An arginine on a short helix of the target is the landmark of this binding site: in the starting complex, two acidic binder side chains pair with its charge while two nonpolar ones rest against it. The target is DNA-directed RNA polymerase subunit epsilon from Aerococcaceae, possibly a single domain of it, and the binder is a helical minibinder of 90 residues.

Target sequence: MIFKVIYQETKDQVPQRELSKSLYIEGESRNEVIEKLTQKTPYNVEFIQELDGEHLAYEQEHNPDYQVVEL

Starting binder: MSEAEWRRMLRTGGWRDEIIELARQTLEEQGLSSAEARRLAREIGLAVANRYEREIRERGKDDPGAFLHLMSEMGADVLFAAKRRIRASQ

Here is the predicted structure of the unmutated complex.
Amino acid sequence: MIFKVIYQETKDQVPQRELSKSLYIEGESRNEVIEKLTQKTPYNVEFIQELDGEHLAYEQEHNPDYQVVEL
Amino acid sequence: MSEAEWRRMLRTGGWRDEIIELARQTLEEQGLSSAEARRLAREIGLAVANRYEREIRERGKDDPGAFLHLMSEMGADVLFAAKRRIRASQ
Repeated sequence: MIFKVIYQETKDQVPQRELSKSLYIEGESRNEVIEKLTQKTPYNVEFIQELDGEHLAYEQEHNPDYQVVEL
Repeated sequence: MSEAEWRRMLRTGGWRDEIIELARQTLEEQGLSSAEARRLAREIGLAVANRYEREIRERGKDDPGAFLHLMSEMGADVLFAAKRRIRASQ
């Protein structure tokens, strides 16, 4: 499954939507994705959403930087 | 989501209710009581939904992928607003 993750780069940041970033990551569950990010990044993960169907297709078409990250 | 469900949400405004419910869930997860979470969720959710109303109508009306993308963006806005509100009350 593909997940869209919205995060901030430091854990000390106040939640600020305008400073948030997104990445795409493959996993078999939300919990697996959380574990990978916790073990391999310093990111403060704010939101995780599974992408599929027309939503996934839209992200792939409209984000020129679309890429599934490898951790 | 089916085409019929997508068109119904646009016609009825049900997408606004979904945004309010996400705000409520987030606030309860952050420790607010059910009553306070419901009250604050309407404030936050309506404010976010109102900011996206034009884009939903203009971009989401004919493109279900765009609609779902906009719902996702609203969801992120709601989550950040809810978390910021809790942080400010501490």

All structures and binding outcomes here are computed, not measured.

That arginine is target R17. The binder lays helix 4 across it, over the target's strand residues I6, E46, F47 and Q49, and along a target helix bearing E54, H55, Y58 and E59. Each trial mutates the parent, meaning the best binder so far, and its mutations are carried forward only if predicted binding improves.

## Trial 1: A76W

Judged against the parent, A76W confers diminished predicted binding. Binder A76, in helix 4, rests against target R17. Tryptophan also reaches target K4, I6 and F47, but binder F80 loses its contact with I6. The large ring probably crowds its neighbour, so touching more of the target brings no benefit.

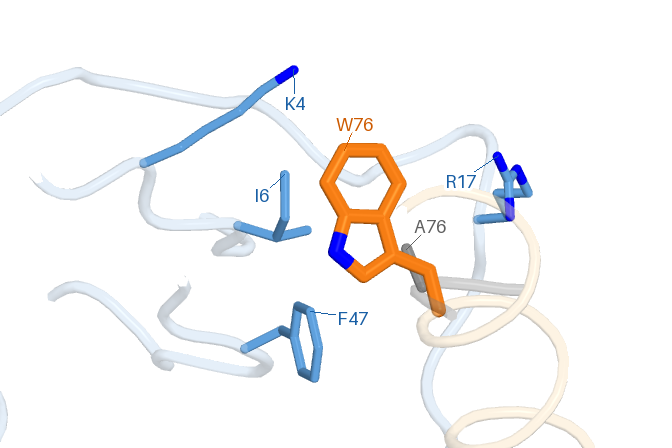
A76W with target K4, I6, R17 and F47, showing the old side chain in gray, the new one in orange and target residues in blue. Here and below, any dashes link polar atoms that lie close in one sampled model; the discussion ignores those that don't recur across predictions.

## Trial 2: S72T

Predicted affinity after S72T stands above that of the parent. Serine at this helix 4 position hydrogen bonds to target Q49, whereas threonine packs against both Q49 and F47. Its extra methyl group seems to suit the nearby aromatic ring, and that packing may be worth more than the hydrogen bond. S72T is carried forward.

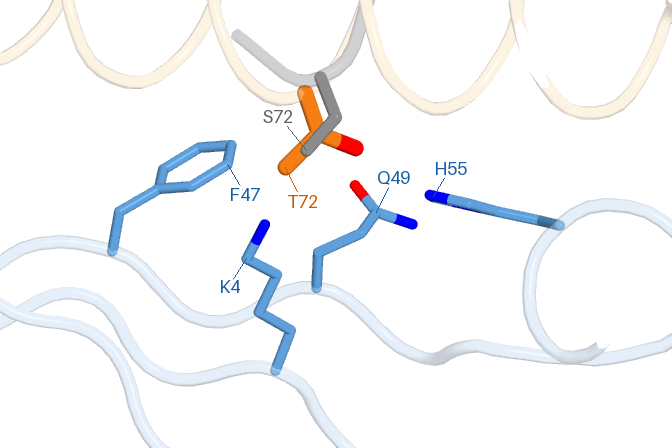
S72T with target K4, F47, Q49 and H55.

## Trial 3: A76W

With A76W, now added to the T72 parent, the modelled binder appears to bind far less tightly. Alanine here touches target I6 and R17, and tryptophan again adds K4 and F47. Meanwhile binder F80 loses target Q8 and S20, and binder D63 loses target Y58. Tryptophan disturbs F80 in both backgrounds, which suggests that position 76 has little room to spare.

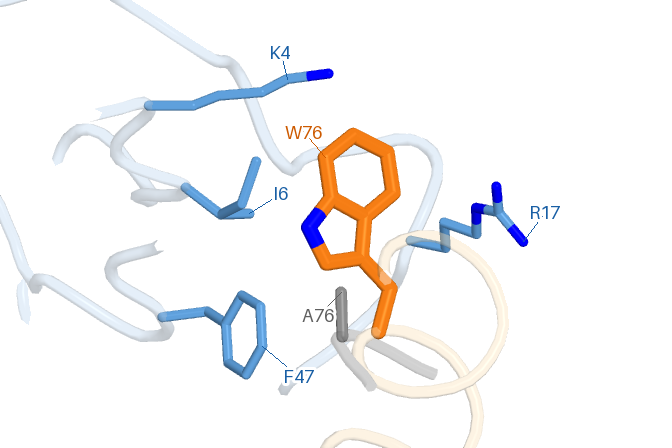
A76W among target K4, I6, R17 and F47.

## Trial 4: E3R and P64M

If the binder takes E3R and P64M together, it is expected to bind more strongly. In helix 1, binder E3 has no stable partner on the target, while R3 forms a salt bridge with target E54. At the start of helix 4, methionine lies against E54 as proline does. Binder D63 also comes near E54, a like-charge pairing that the design evidently tolerates. This trial cannot divide the credit, and both mutations are carried forward.

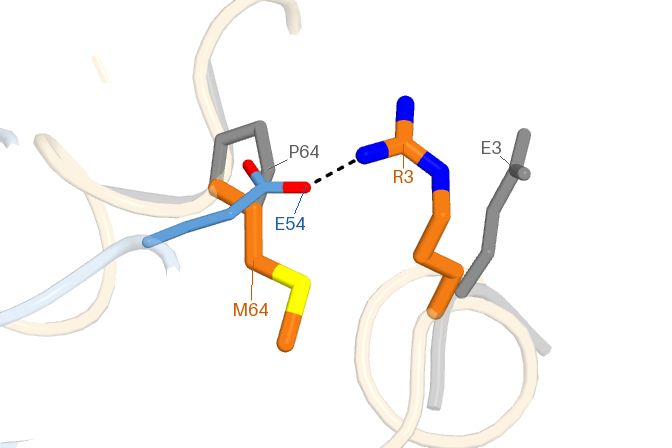
P64M and E3R with target E54.

## Trial 5: R87K

R87K on the binder leaves computed binding about flat against the parent. Near the end of helix 4, arginine hydrogen bonds to the backbone of target Q13, while lysine leans on V14 in the same target loop. The positive charge is conserved, and one peripheral contact apparently substitutes for another. R87 stays.

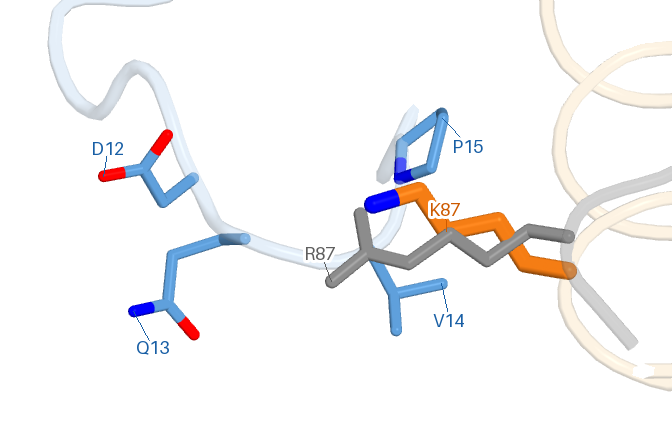
R87K beside target D12, Q13, V14 and P15.

## Trial 6: G65L

If the binder undergoes G65L, its complex is predicted to form far less readily. Binder G65, early in helix 4, only grazes target E54, H55 and Y58. Leucine presses on E54 and Y58, but binder R3, D63 and M64 all lose contact with E54. Glycine probably allows a close approach to the target helix that a bulky side chain obstructs.

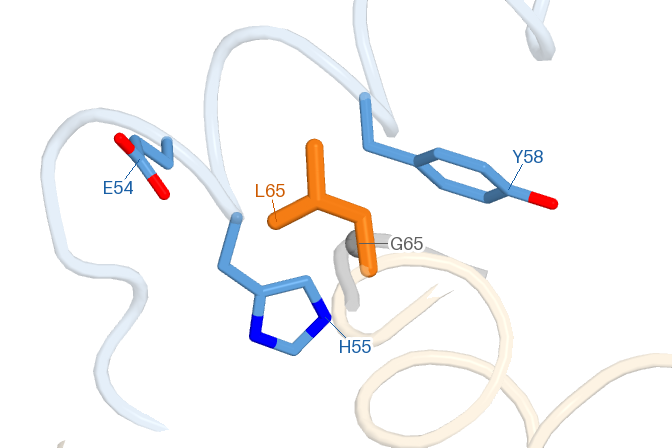
G65L facing target E54, H55 and Y58.

## Trial 7: R3T

Judged against the parent, R3T confers essentially no change in predicted binding. Threonine in helix 1 gives up the salt bridge to target E54 and finds no lasting replacement. The bridge therefore looks dispensable, and the gain in trial 4 may come from M64 or from removing the acidic E3. The parent keeps R3.

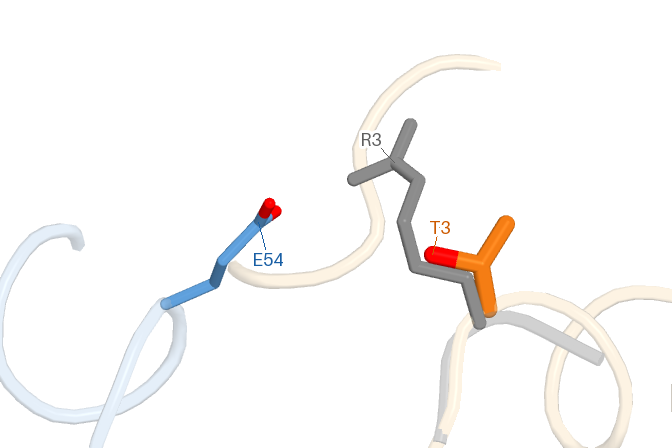
R3T with target E54.

## Trial 8: R59E

Computed affinity after R59E stands about level with that of the parent. Binder R59 reaches from helix 3 to hydrogen bond with target Y58, which glutamate only brushes. Since even a charge reversal is tolerated, neither that bond nor the positive charge seems to contribute much.

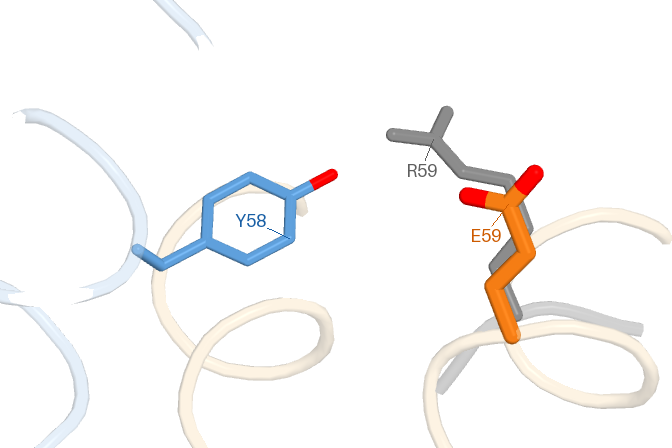
R59E with target Y58.

## Trial 9: E73P and K83S

With E73P and K83S, the binder is predicted to bind far less tightly. In helix 4, binder E73 forms salt bridges with target K4 and R17, and binder K83 pairs with target E46 while touching P15. The mutant cannot be placed reliably on the target, so its contacts are unknown. Both charges are gone, and proline tends to disrupt a helix, but the two mutations' effects cannot be separated.

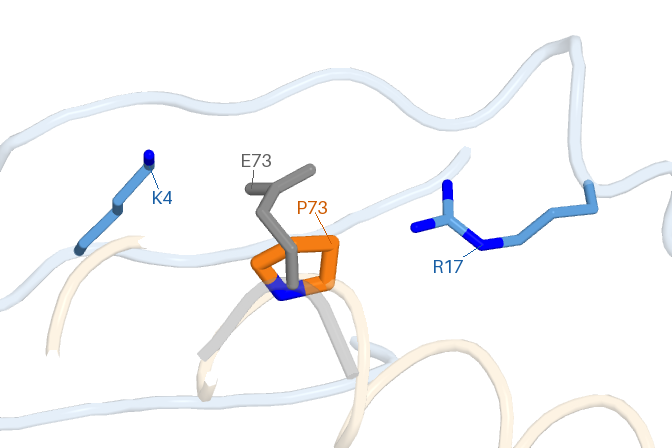
E73P with target K4 and R17.

## Trial 10: H69Y and G75A

If the binder takes H69Y and G75A, both in helix 4, it is expected to bind about as strongly. Tyrosine keeps histidine's packing against target Y58 and replaces the hydrogen bond to target E59 with simple contact. Alanine settles against target F47, which glycine hardly reaches. The changes may each be neutral or may cancel, and neither is kept.

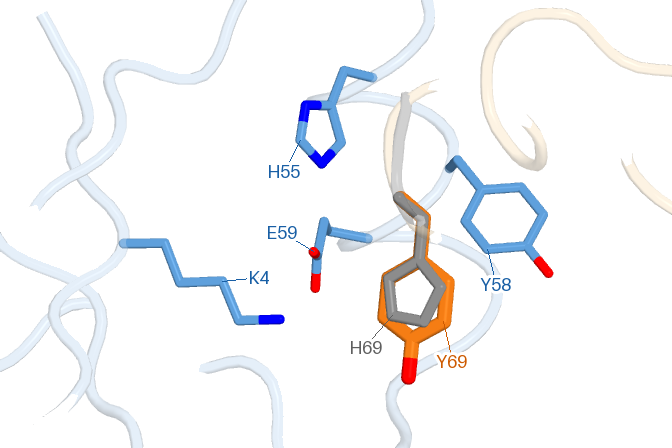
H69Y with target K4, H55, Y58 and E59.

## Trial 11: L68H

L68H on the binder sends predicted binding down from the parent. Both side chains at this helix 4 position sit against target H55, so the contacts alone do not explain the loss. Possibly nonpolar leucine covers the target ring better than a histidine, whose polar atoms are costly to bury.

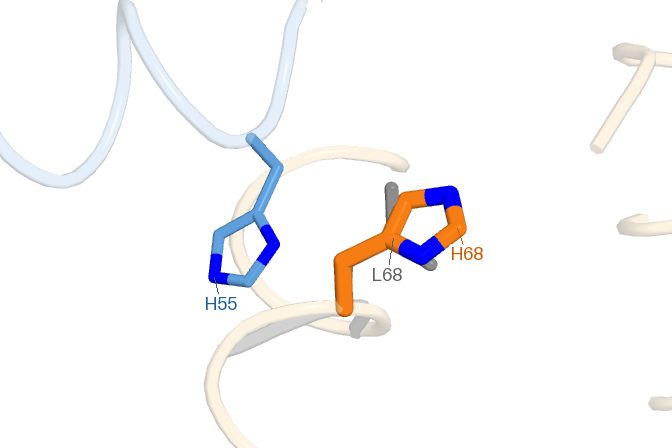
L68H beside target H55.

## Trial 12: L22R

If the binder undergoes L22R, its complex is expected to form about as readily. Leucine reaches from helix 2 to target F47, while arginine makes no persistent target contact. Binder helix 4 also covers F47, which may make the contribution from helix 2 redundant.

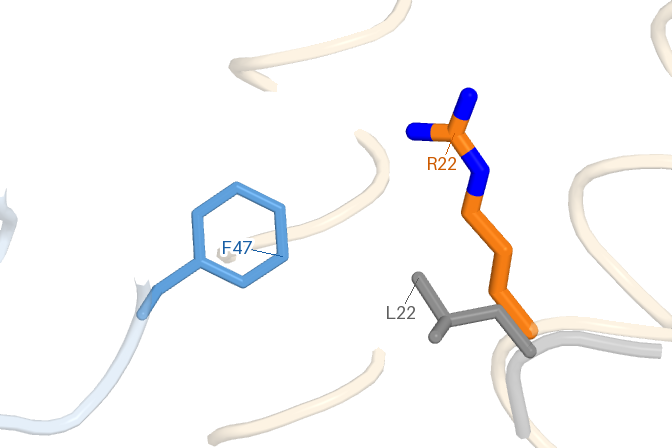
L22R with target F47.

## Trial 13: R59K

Judged against the parent, R59K confers no appreciable change in modelled binding. Lysine preserves the charge on helix 3 but loses the hydrogen bond to target Y58 and settles on no other target residue. As with glutamate, the bond appears optional.

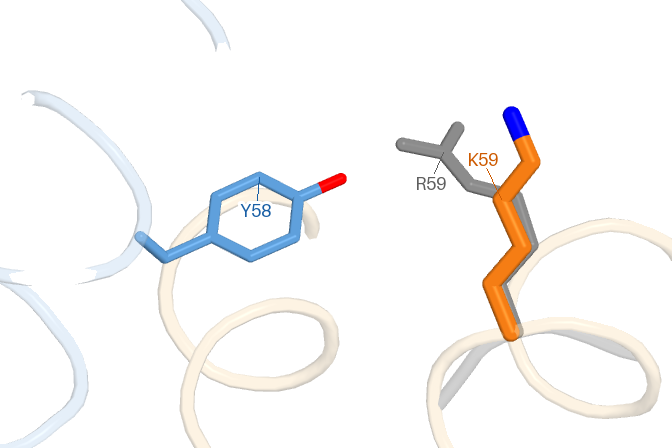
R59K with target Y58.

## Trial 14: H69D

Predicted affinity after H69D stands below that of the parent. Aspartate in helix 4 still touches target Y58, but it puts a negative charge beside target E59, where histidine makes a hydrogen bond. Repulsion is the likely cost, consistent with the tolerance of uncharged tyrosine alongside G75A in trial 10.

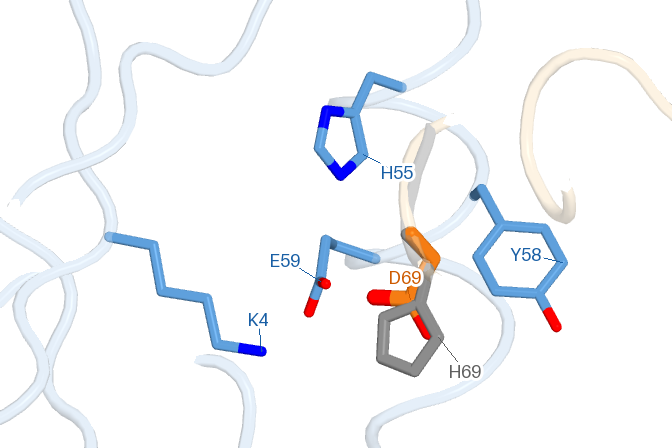
H69D with target K4, H55, Y58 and E59.

## Trial 15: R59L

With R59L, the modelled binder appears to bind less tightly. The hydrogen bond to target Y58 disappears, and binder D63 no longer lies close to target E54. Neither change explains the result, since glutamate and lysine also lose the bond, and separating like charges should not hurt. This helix 3 position may simply prefer a polar side chain.

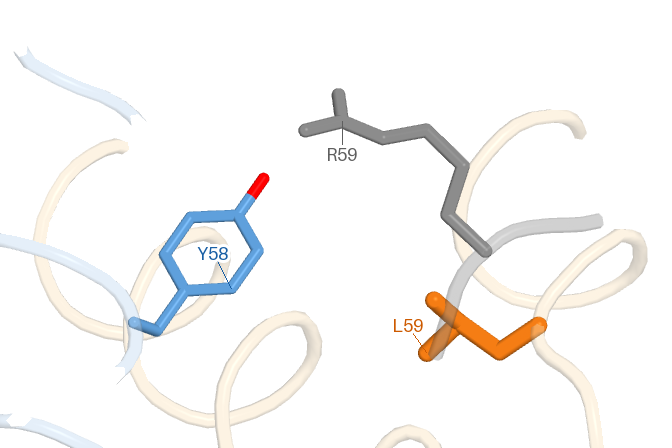
R59L with target Y58.

## Trial 16: L79V

If the binder takes L79V, it is predicted to bind more strongly. Leucine in helix 4 contacts target E46 and F47. The shorter valine keeps only F47, while binder A76 picks up contact with target I6. Trimming the side chain may let the helix seat more snugly against the target strands. L79V is carried forward.

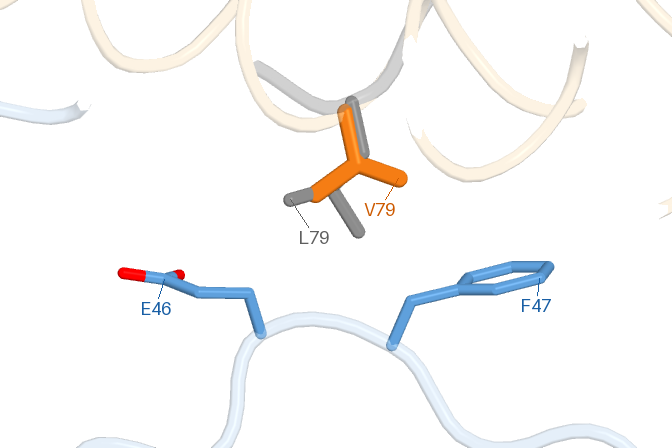
L79V beside target E46 and F47.

## Trial 17: G75A

G75A alone on the binder leaves computed binding about flat against the new parent. The added methyl group on helix 4 turns a glancing contact with target F47 into packing, but binder V79 loses its own contact with that ring. The two positions seem to trade the same surface, and G75 stays.

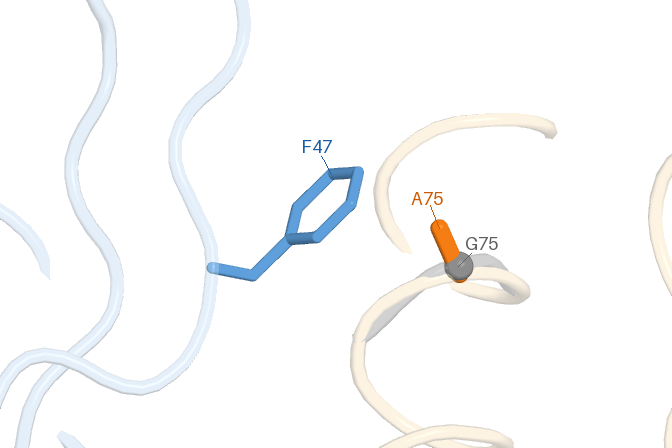
G75A beside target F47.

## Trial 18: F80H

If the binder undergoes F80H, its complex is predicted to form less readily. From helix 4, phenylalanine nestles among target I6, Q8, P15, Q16, R17, S20 and E46, of which histidine retains only P15, Q16 and R17. Binder K83 also loses target P15 and E46, and binder A76 loses target R17. A new backbone hydrogen bond between binder E73 and target R17 does not compensate. The smaller, more polar ring probably fills this pocket poorly.

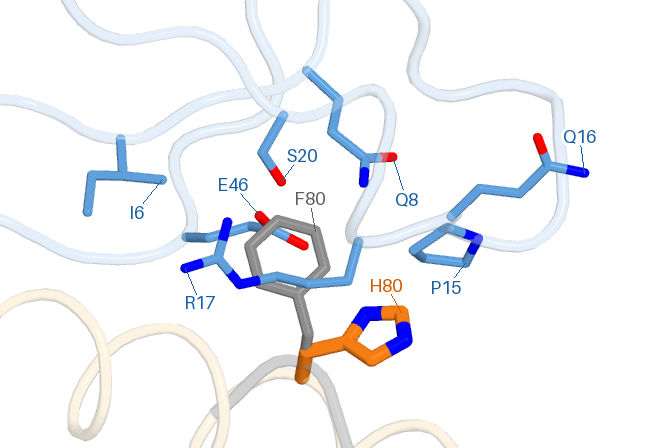
F80H among target I6, Q8, P15, Q16, R17, S20 and E46.

## Trial 19: V79I

Judged against the parent, V79I confers about the same predicted binding. Both residues pack from helix 4 against target F47. Isoleucine is as large as leucine but branches at the beta carbon like valine, so shape may explain trial 16 better than size does. V79 stays.

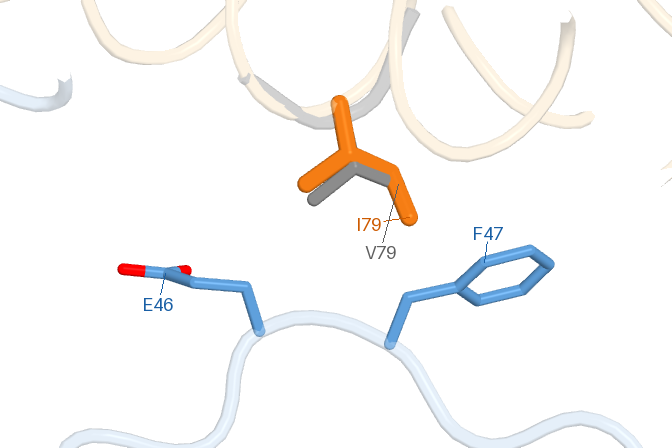
V79I beside target E46 and F47.

## What the target wants

The best design carries E3R, P64M, S72T and L79V. It is predicted to bind far better than the start, with a confidently modelled interface.

Final binder: MSRAEWRRMLRTGGWRDEIIELARQTLEEQGLSSAEARRLAREIGLAVANRYEREIRERGKDDMGAFLHLMTEMGADVVFAAKRRIRASQ

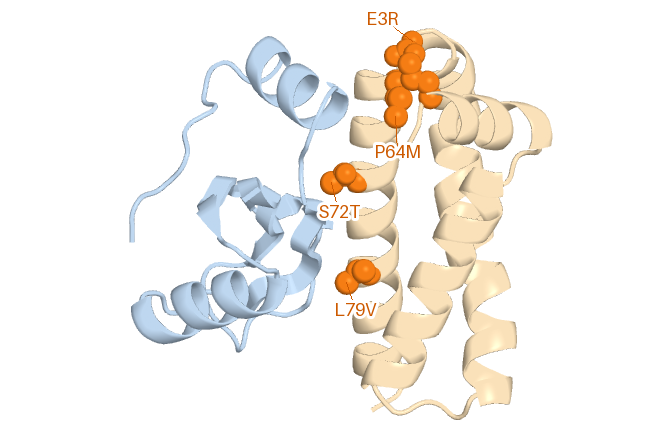
The whole final complex, with the target in pale blue, the binder in pale orange and side chains that differ from the start as orange spheres.

The predictions favor an interface carried by binder helix 4. A phenylalanine at 80 fills the pocket beside target R17, with a small alanine at 76 leaving it room. Beta-branched side chains suit target F47: threonine at 72, and valine or isoleucine at 79. Around this core, acidic binder E73 and D77 meet target R17, E73 also meets target K4, and basic binder K83 meets target E46, although none of these bridges is tested alone.

Along the target helix from E54 to E59, the predictions favor a binder with glycine at 65, leucine at 68 and histidine, or perhaps tyrosine, at 69. Methionine at 64 is favored in combination with arginine or threonine at 3. Binder positions 22 and 87 tolerate the substitutions tried, and 59 accepts either charge.

The changes to avoid in the binder are bulk at 65 or 76, histidine at 68 or 80, a negative charge at 69, leucine at 59, and proline at 73 combined with serine at 83.